Researcher: The binder covers a mostly loop-built surface of the toxin CcdB from Mesorhizobium, including a stretch rich in proline and methionine.

The target sequence is: MARYDVFAGRVEGSYLLDVQSDLLDDFKTRVVIPLLPITMTPPPMRKLHPILEINGRKLIMATHLIATVPAKELGESRLNITRHHDDIVAALDMLFQGF

The starting binder, an 80-residue minibinder, is: SDYPDFDEKGIDRALEFLEVNAEKVRANRDEPEAPEIARLYLSFLDFYVKMFRKKGRADLVERNRERIERIRRALQEIIQ

Backbone model:
Amino acid sequence: MARYDVFAGRVEGSYLLDVQSDLLDDFKTRVVIPLLPITMTPPPMRKLHPILEINGRKLIMATHLIATVPAKELGESRLNITRHHDDIVAALDMLFQGF
Amino acid sequence: SDYPDFDEKGIDRALEFLEVNAEKVRANRDEPEAPEIARLYLSFLDFYVKMFRKKGRADLVERNRERIERIRRALQEIIQ
Repeated sequence: MARYDVFAGRVEGSYLLDVQSDLLDDFKTRVVIPLLPITMTPPPMRKLHPILEINGRKLIMATHLIATVPAKELGESRLNITRHHDDIVAALDMLFQGF
Repeated sequence: SDYPDFDEKGIDRALEFLEVNAEKVRANRDEPEAPEIARLYLSFLDFYVKMFRKKGRADLVERNRERIERIRRALQEIIQ
């Protein structure tokens, strides 16, 4: 598992984004954030809910729903979205620091 | 744009989405995903209310109080 790996979500068409540092790769838990189809999501909030284009689809990062899950529940990584690093970090900064 | 402002149009757009989609989830409440979707929408509703207050627009939250509570109740009933 690596930071910014994307796994299948709990709802059809949704995903889970792994935001945990690679330093902590061998932990039995992962810190994850839902990625939700834009059509299924209420209007996003600037900075906190970036709209990420992934494989031609627009997904909203629902950062306020950050949670820990058992690593064994995540299954196999579908892809990695390191290219979205700046948007992801800005959302985490908004969550934890408010700016 | 996809990002509503903290004004009357913005809160109305968010609440209209939640009103319509809470009814869709309720109509399909026997689906296994219905409670998870309802929890998702409830989390966004509560977050919008908090953010409008923090942005100095508690007036808009109060004007829509009955509407907000109606949506909340509908979603909570799906979860329970």

How does it sit there?

Modeller: Its N-terminal loop and first two helices lie against the target's loops, chiefly from Met40 to His49, and reach Arg10 to Glu12 and His64. All the structures and outcomes here are computed, not measured.

Researcher: How does binding shift, if at all, with tyrosine 41 to phenylalanine in the binder's second helix?

Modeller: It doesn't shift appreciably in the prediction. Tyr41 hydrogen-bonds to the backbone of the target's Met40 and rests against Pro42. Phenylalanine lacks the hydroxyl and only grazes Met40, so that bond appears dispensable. The starting binder remains the best design so far.

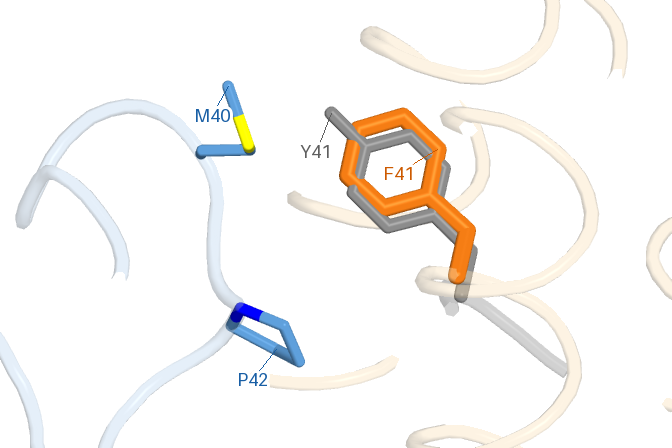
Tyrosine 41 to phenylalanine near the target's Met40 and Pro42, with the old side chain gray, the new one orange and target residues blue. In every panel, a dashed line is a polar contact in that particular model; a bond that most other predictions lack is treated as absent in the text.

Researcher: Does serine 1 to threonine, at the tip of the binder's N-terminal loop, help or hurt?

Modeller: Neither is predicted. Both residues just brush the target's Arg46, so the extra methyl group probably has little to engage. Serine stays.

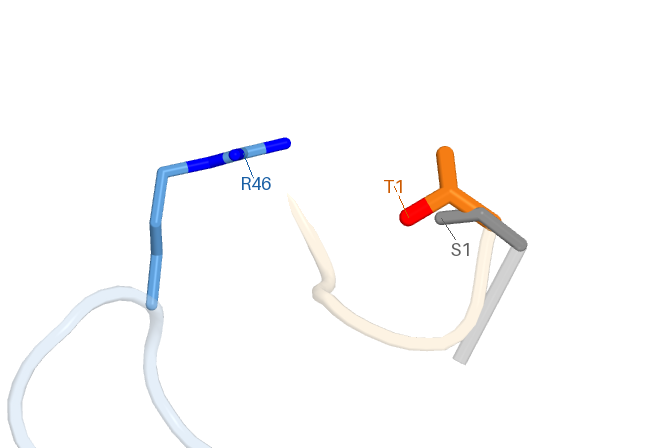
Serine 1 to threonine beside the target's Arg46.

Researcher: Does glutamate 36 to glutamine, in the second helix, make this a weaker binder?

Modeller: Yes, weaker as modelled, so glutamate stays. Glu36 forms a salt bridge with the target's Arg10 and leans on Val11, while neutral glutamine hardly reaches either. The binder's Glu33 also loses the target's Val11 and Glu12, though its Tyr48 gains Met45. Loosening this edge may explain the drop.

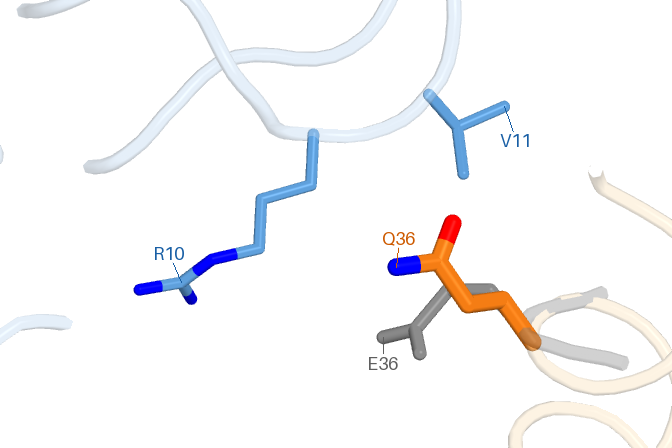
Glutamate 36 to glutamine near the target's Arg10 and Val11.

Researcher: Is it true that phenylalanine 44 to leucine, in the same helix, would leave binding unaffected?

Modeller: No, predicted binding drops sharply, and the mutation is discarded. Phe44 nestles among the target's Leu36, Thr41, Pro42 and His64. The mutant cannot be placed reliably on the target, so its contacts are unknown, but leucine may be too small to fill that space.

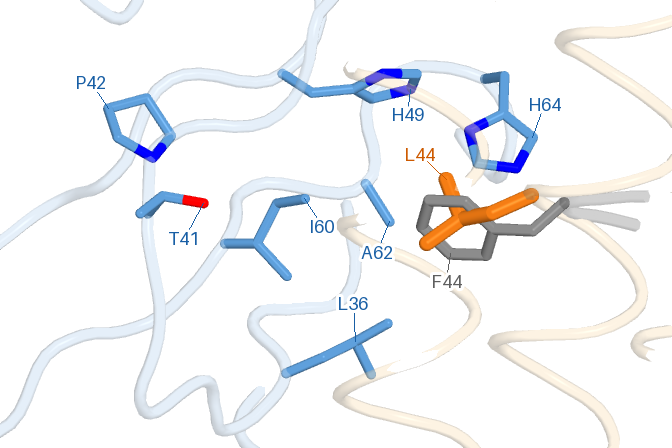
Phenylalanine 44 to leucine amid target residues including Leu36, Thr41, Pro42 and His64.

Researcher: Say we put phenylalanine 17 to leucine into the first helix. Gain, loss, or no real change?

Modeller: A large predicted loss, so phenylalanine stays. Phe17 lies along the target's Met40, Thr41, Pro42 and Pro43, and with leucine no trustworthy binding arrangement emerges. Aromatic faces stack well against proline rings, which a branched side chain probably cannot match here.

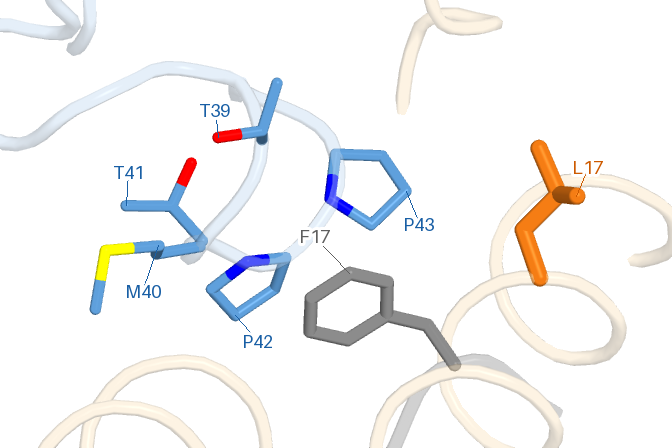
Phenylalanine 17 to leucine along the target's Thr39 to Pro43.

Researcher: Does phenylalanine 47 to serine, in the second helix, give better affinity than the best design so far?

Modeller: No, far poorer predicted affinity, and it is set aside. Phe47 touches the target's Met45, Leu48, His49 and His64. The mutant's placement is too uncertain to interpret, but small, polar serine would presumably leave this partly hydrophobic patch uncovered.

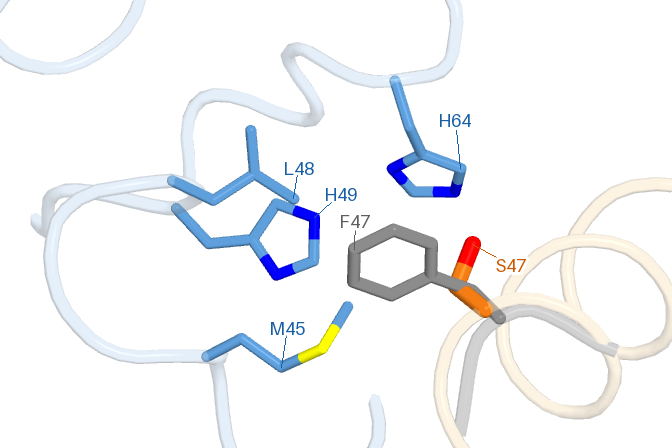
Phenylalanine 47 to serine near the target's Met45, Leu48, His49 and His64.

Researcher: How does binding shift with tyrosine 41 to methionine?

Modeller: Predicted binding holds about level. Methionine gives up tyrosine's contacts with the target's Met40 and Pro42 and makes no lasting ones of its own. Together with the phenylalanine mutant, this suggests position 41 contributes little. Tyrosine stays.

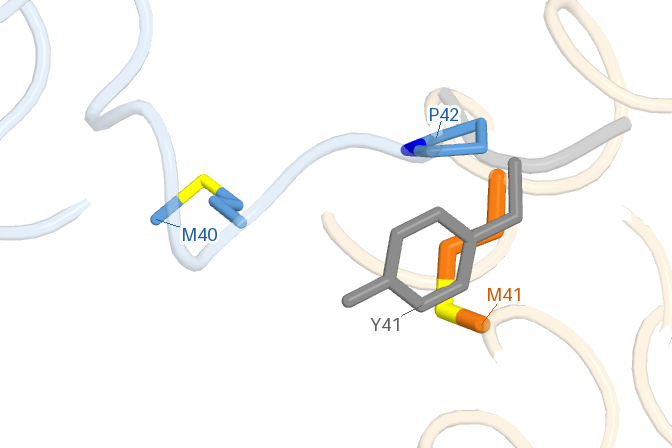
Tyrosine 41 to methionine beside the target's Met40 and Pro42.

Researcher: Does aspartate 2 to serine, in the N-terminal loop, help or hurt?

Modeller: Neither, by the prediction. Asp2 rests against the target's Ile51, whereas serine skims Pro43, Pro44 and Ile51, and the binder's Tyr48 picks up Met45. Aspartate has no salt bridge to lose here, which may explain the tolerance. The starting binder is still the best design so far.

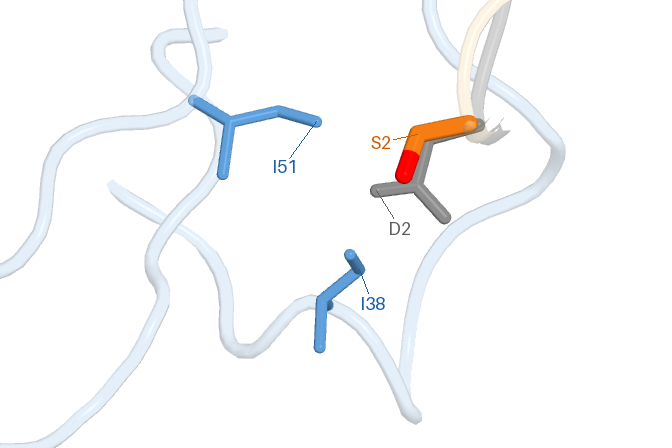
Aspartate 2 to serine near the target's Ile38 and Ile51.

Researcher: Does phenylalanine 17 to tryptophan make this a weaker binder?

Modeller: No, a stronger one as modelled. Tryptophan covers the same target stretch, Met40 to Pro43, and its broader ring system plausibly buries more of it. Elsewhere, the binder's Tyr48 gains the target's Met45, while its Glu33 loses both a backbone hydrogen bond and an unfavorable like-charge approach to the target's Glu12. This becomes the best design so far.

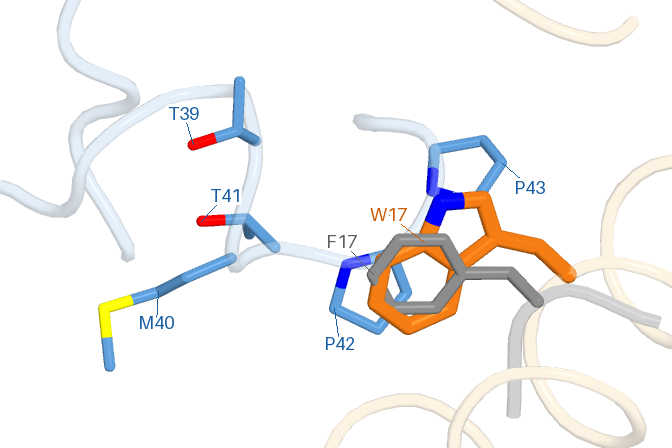
Phenylalanine 17 to tryptophan along the target's Thr39 to Pro43.

Researcher: Is it true that phenylalanine 47 to leucine would leave binding unaffected?

Modeller: No, predicted binding rises greatly. In the Trp17 design, Phe47 meets the target's Met45, Leu48 and His49. Leucine keeps Met45 and Leu48 but trades His49 for His64. That small change hardly explains so large a gain. Given the serine result, I infer that the site needs a hydrophobic side chain, and that leucine's shape fits better than a rigid ring. Leu47 joins Trp17 in the best design so far.

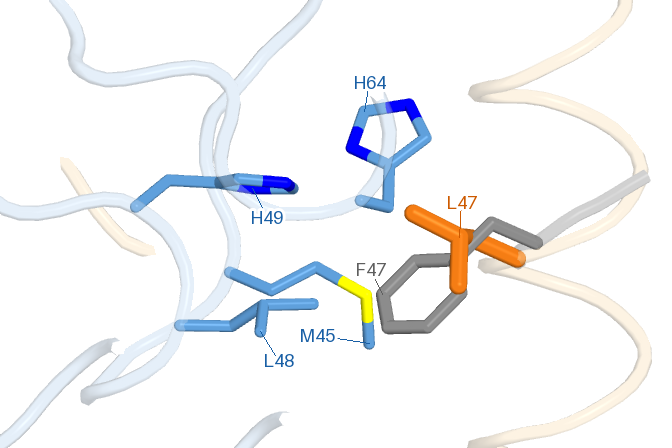
Phenylalanine 47 to leucine near the target's Met45, Leu48, His49 and His64.

Researcher: Say we introduce tryptophan 17 to tyrosine. Gain, loss, or no real change?

Modeller: A predicted loss, so tryptophan stays. Tyrosine keeps the target's Thr41, Pro42 and Pro43 and hydrogen-bonds to the Thr41 backbone, but lets go of Met40. The binder's Tyr3 also loses its hold on the target's His49 and Ile51, while its Glu33 returns to Val11 and Glu12. Across the variants at position 17, broad aromatic coverage seems to matter more than an added hydrogen bond.

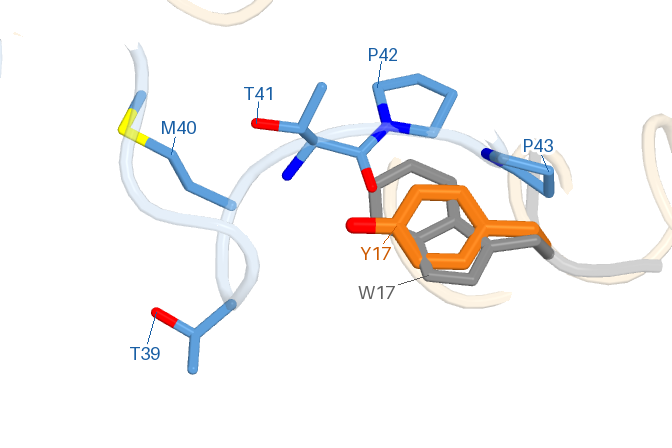
Tryptophan 17 to tyrosine along the target's Thr39 to Pro43.

Researcher: Does glutamate 36 to lysine give better affinity than the best design so far?

Modeller: No, about equal predicted affinity. In this design Glu36 only brushes the target's Arg10 and Val11, and lysine makes no consistent contact. The salt bridge that glutamine removed from the starting binder is already absent, which may be why even reversing the charge costs little. Glutamate stays.

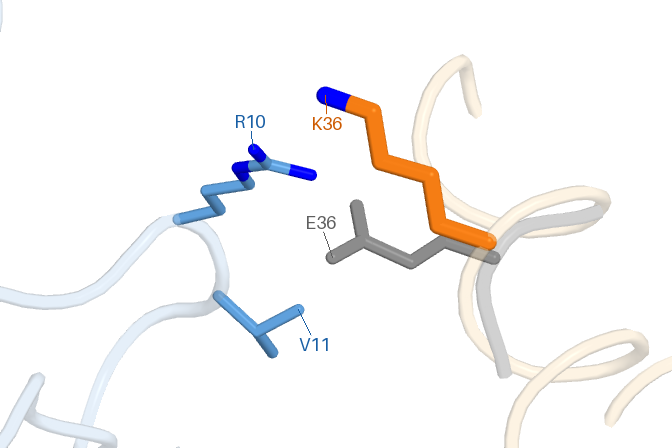
Glutamate 36 to lysine near the target's Arg10 and Val11.

Researcher: How does binding shift with glutamate 33 to lysine, also in the second helix?

Modeller: There is no real shift in the prediction. Glu33 has no persistent target contact in this design, and lysine merely grazes the target's Arg10. A positive charge might suit the target's Glu12, but no such pairing appears. The mutation is not kept.

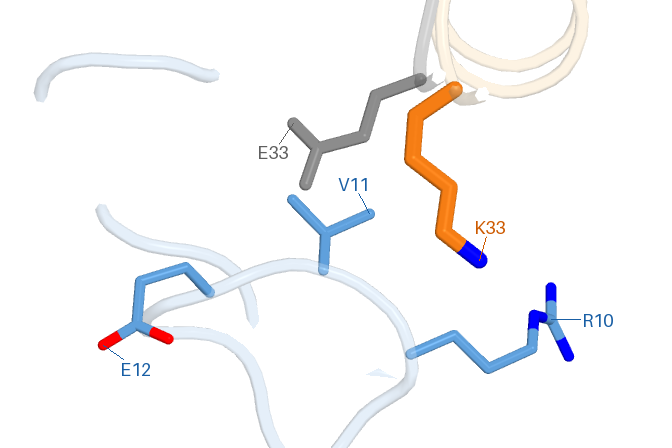
Glutamate 33 to lysine near the target's Arg10, Val11 and Glu12.

Researcher: Does alanine 14 to aspartate, in the first helix, help or hurt?

Modeller: It is predicted to hurt, so alanine stays. Both residues lightly touch the target's Pro43, but elsewhere the binder's Asp2 loses the target's Ile51, and its Tyr3 loses hydrogen bonds to the His49 and Ile51 backbone. The binder's Glu33 regains Val11 and Glu12 on the target. A charge beside nonpolar proline may unsettle the binder's N-terminal loop, though the local contact doesn't show how.

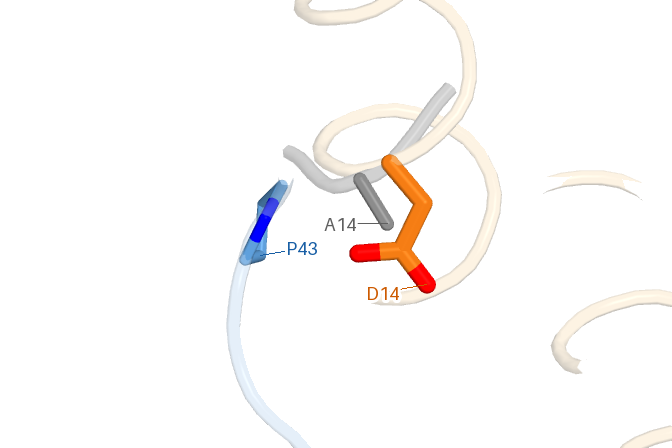
Alanine 14 to aspartate beside the target's Pro43.

Researcher: Does leucine 40 to isoleucine, in the second helix, make this a weaker binder?

Modeller: No, the prediction is for a stronger one. The binder's Leu40 touches the target's Leu36, and isoleucine keeps that contact while adding Leu65. Branching closer to the backbone probably fits this hydrophobic patch better. The binder's Glu33 also returns to the target's Val11 and Glu12, but it does so in weaker mutants too. The best design so far now carries Trp17, Ile40 and Leu47.

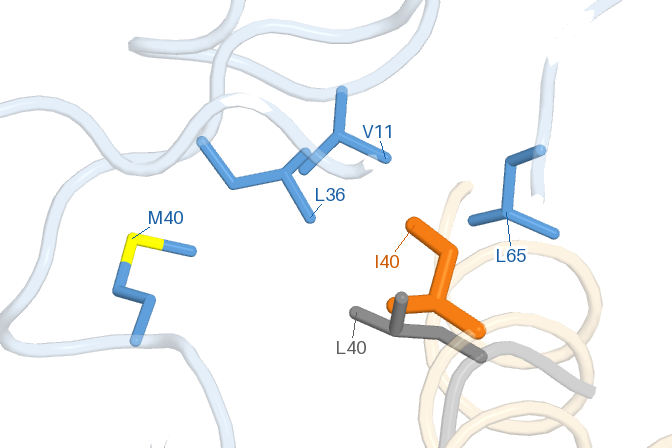
Leucine 40 to isoleucine among the target's Val11, Leu36, Met40 and Leu65.

Researcher: Is it true that aspartate 5 to asparagine, in the N-terminal loop, would leave binding unaffected?

Modeller: Yes, essentially unaffected as computed. Asp5 forms a salt bridge with the target's Arg46, which asparagine only skims. Water competes for charges at the rim of an interface, so this pair may be worth little. Aspartate stays.

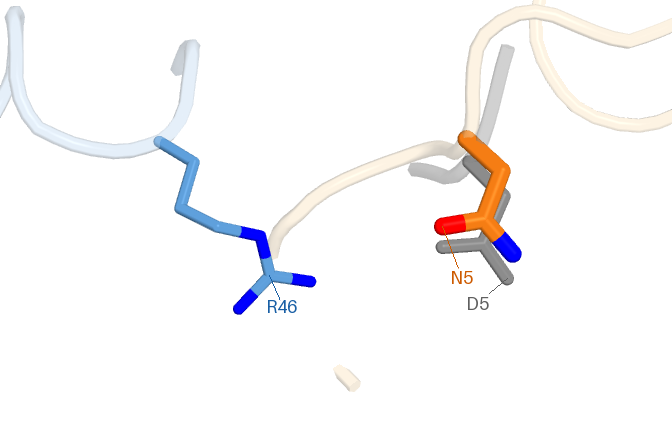
Aspartate 5 to asparagine beside the target's Arg46.

Researcher: Say we make tyrosine 3 to tryptophan in that loop. Gain, loss, or no real change?

Modeller: A predicted loss, so tyrosine stays. Tyr3 sits against the target's Pro44, Met45, Arg46 and Ile51 and hydrogen-bonds to the His49 backbone. Tryptophan leaves that site for the target's Met94. The binder's Asp2, Pro4 and Asp5 lose their usual partners, and new contacts from its Pro4, Trp17 and Tyr41 evidently don't compensate. The larger ring probably does not fit tyrosine's niche.

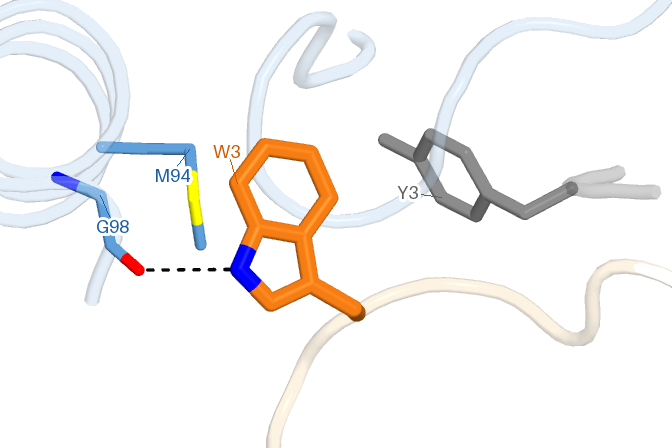
Tyrosine 3 to tryptophan near the target's Met94 and Gly98, with the old binder laid onto the new pose.

Researcher: Does glutamate 36 to alanine give better affinity than the best design so far?

Modeller: No, predicted affinity is about equal, and glutamate stays. Glu36 now lies against the target's Arg10 and Val11 without a salt bridge, while alanine just reaches Val11. As with lysine, there seems little to lose when that bridge is absent.

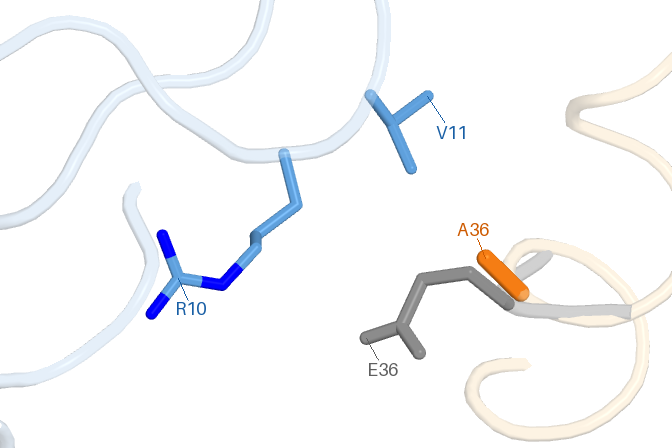
Glutamate 36 to alanine near the target's Arg10 and Val11.

Researcher: Which design is best overall?

Modeller: The one combining phenylalanine 17 to tryptophan, phenylalanine 47 to leucine and leucine 40 to isoleucine. It is predicted to bind far better than the starting binder, and its modelled interface is confident.

Its sequence is: SDYPDFDEKGIDRALEWLEVNAEKVRANRDEPEAPEIARIYLSFLDLYVKMFRKKGRADLVERNRERIERIRRALQEIIQ

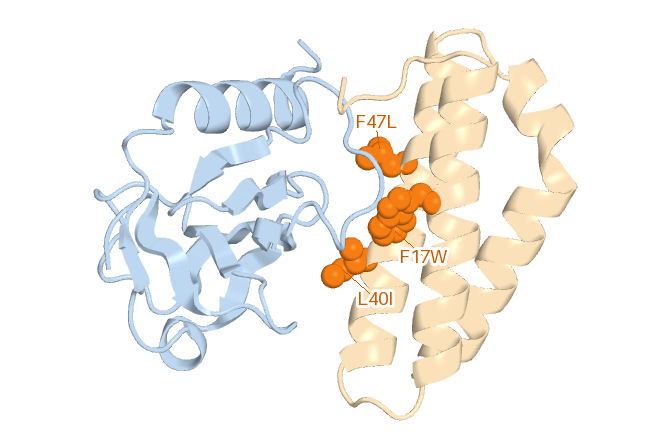
The final complex, with the target pale blue, the binder pale orange and side chains that differ from the start shown as orange spheres.

Researcher: What does this target want from a binder?

Modeller: The predictions favor well-fitted hydrophobic side chains. Binder position 17 wants a broad aromatic, best of all tryptophan, across the target's Met40 to Pro43. Position 44 favors phenylalanine, which finally sits among the target's Thr41, Pro42, His49, Ala62 and His64. Position 47 prefers leucine against the target's Met45, Leu48 and His64, and position 40 prefers isoleucine against its Leu36 and Leu65. Tyrosine at position 3 appears to anchor the binder's N-terminal loop through packing and a hydrogen bond to the target's His49 backbone.

Binder positions 1, 2, 5, 33 and 41 tolerate the substitutions tried, and glutamate at 36 seems to matter only where it pairs with the target's Arg10. The predictions argue against smaller side chains at 17 and 44, serine at 47, aspartate at 14 and tryptophan at 3. Overall, they favor matching each side chain's size and shape to its patch over adding charges or hydrogen bonds.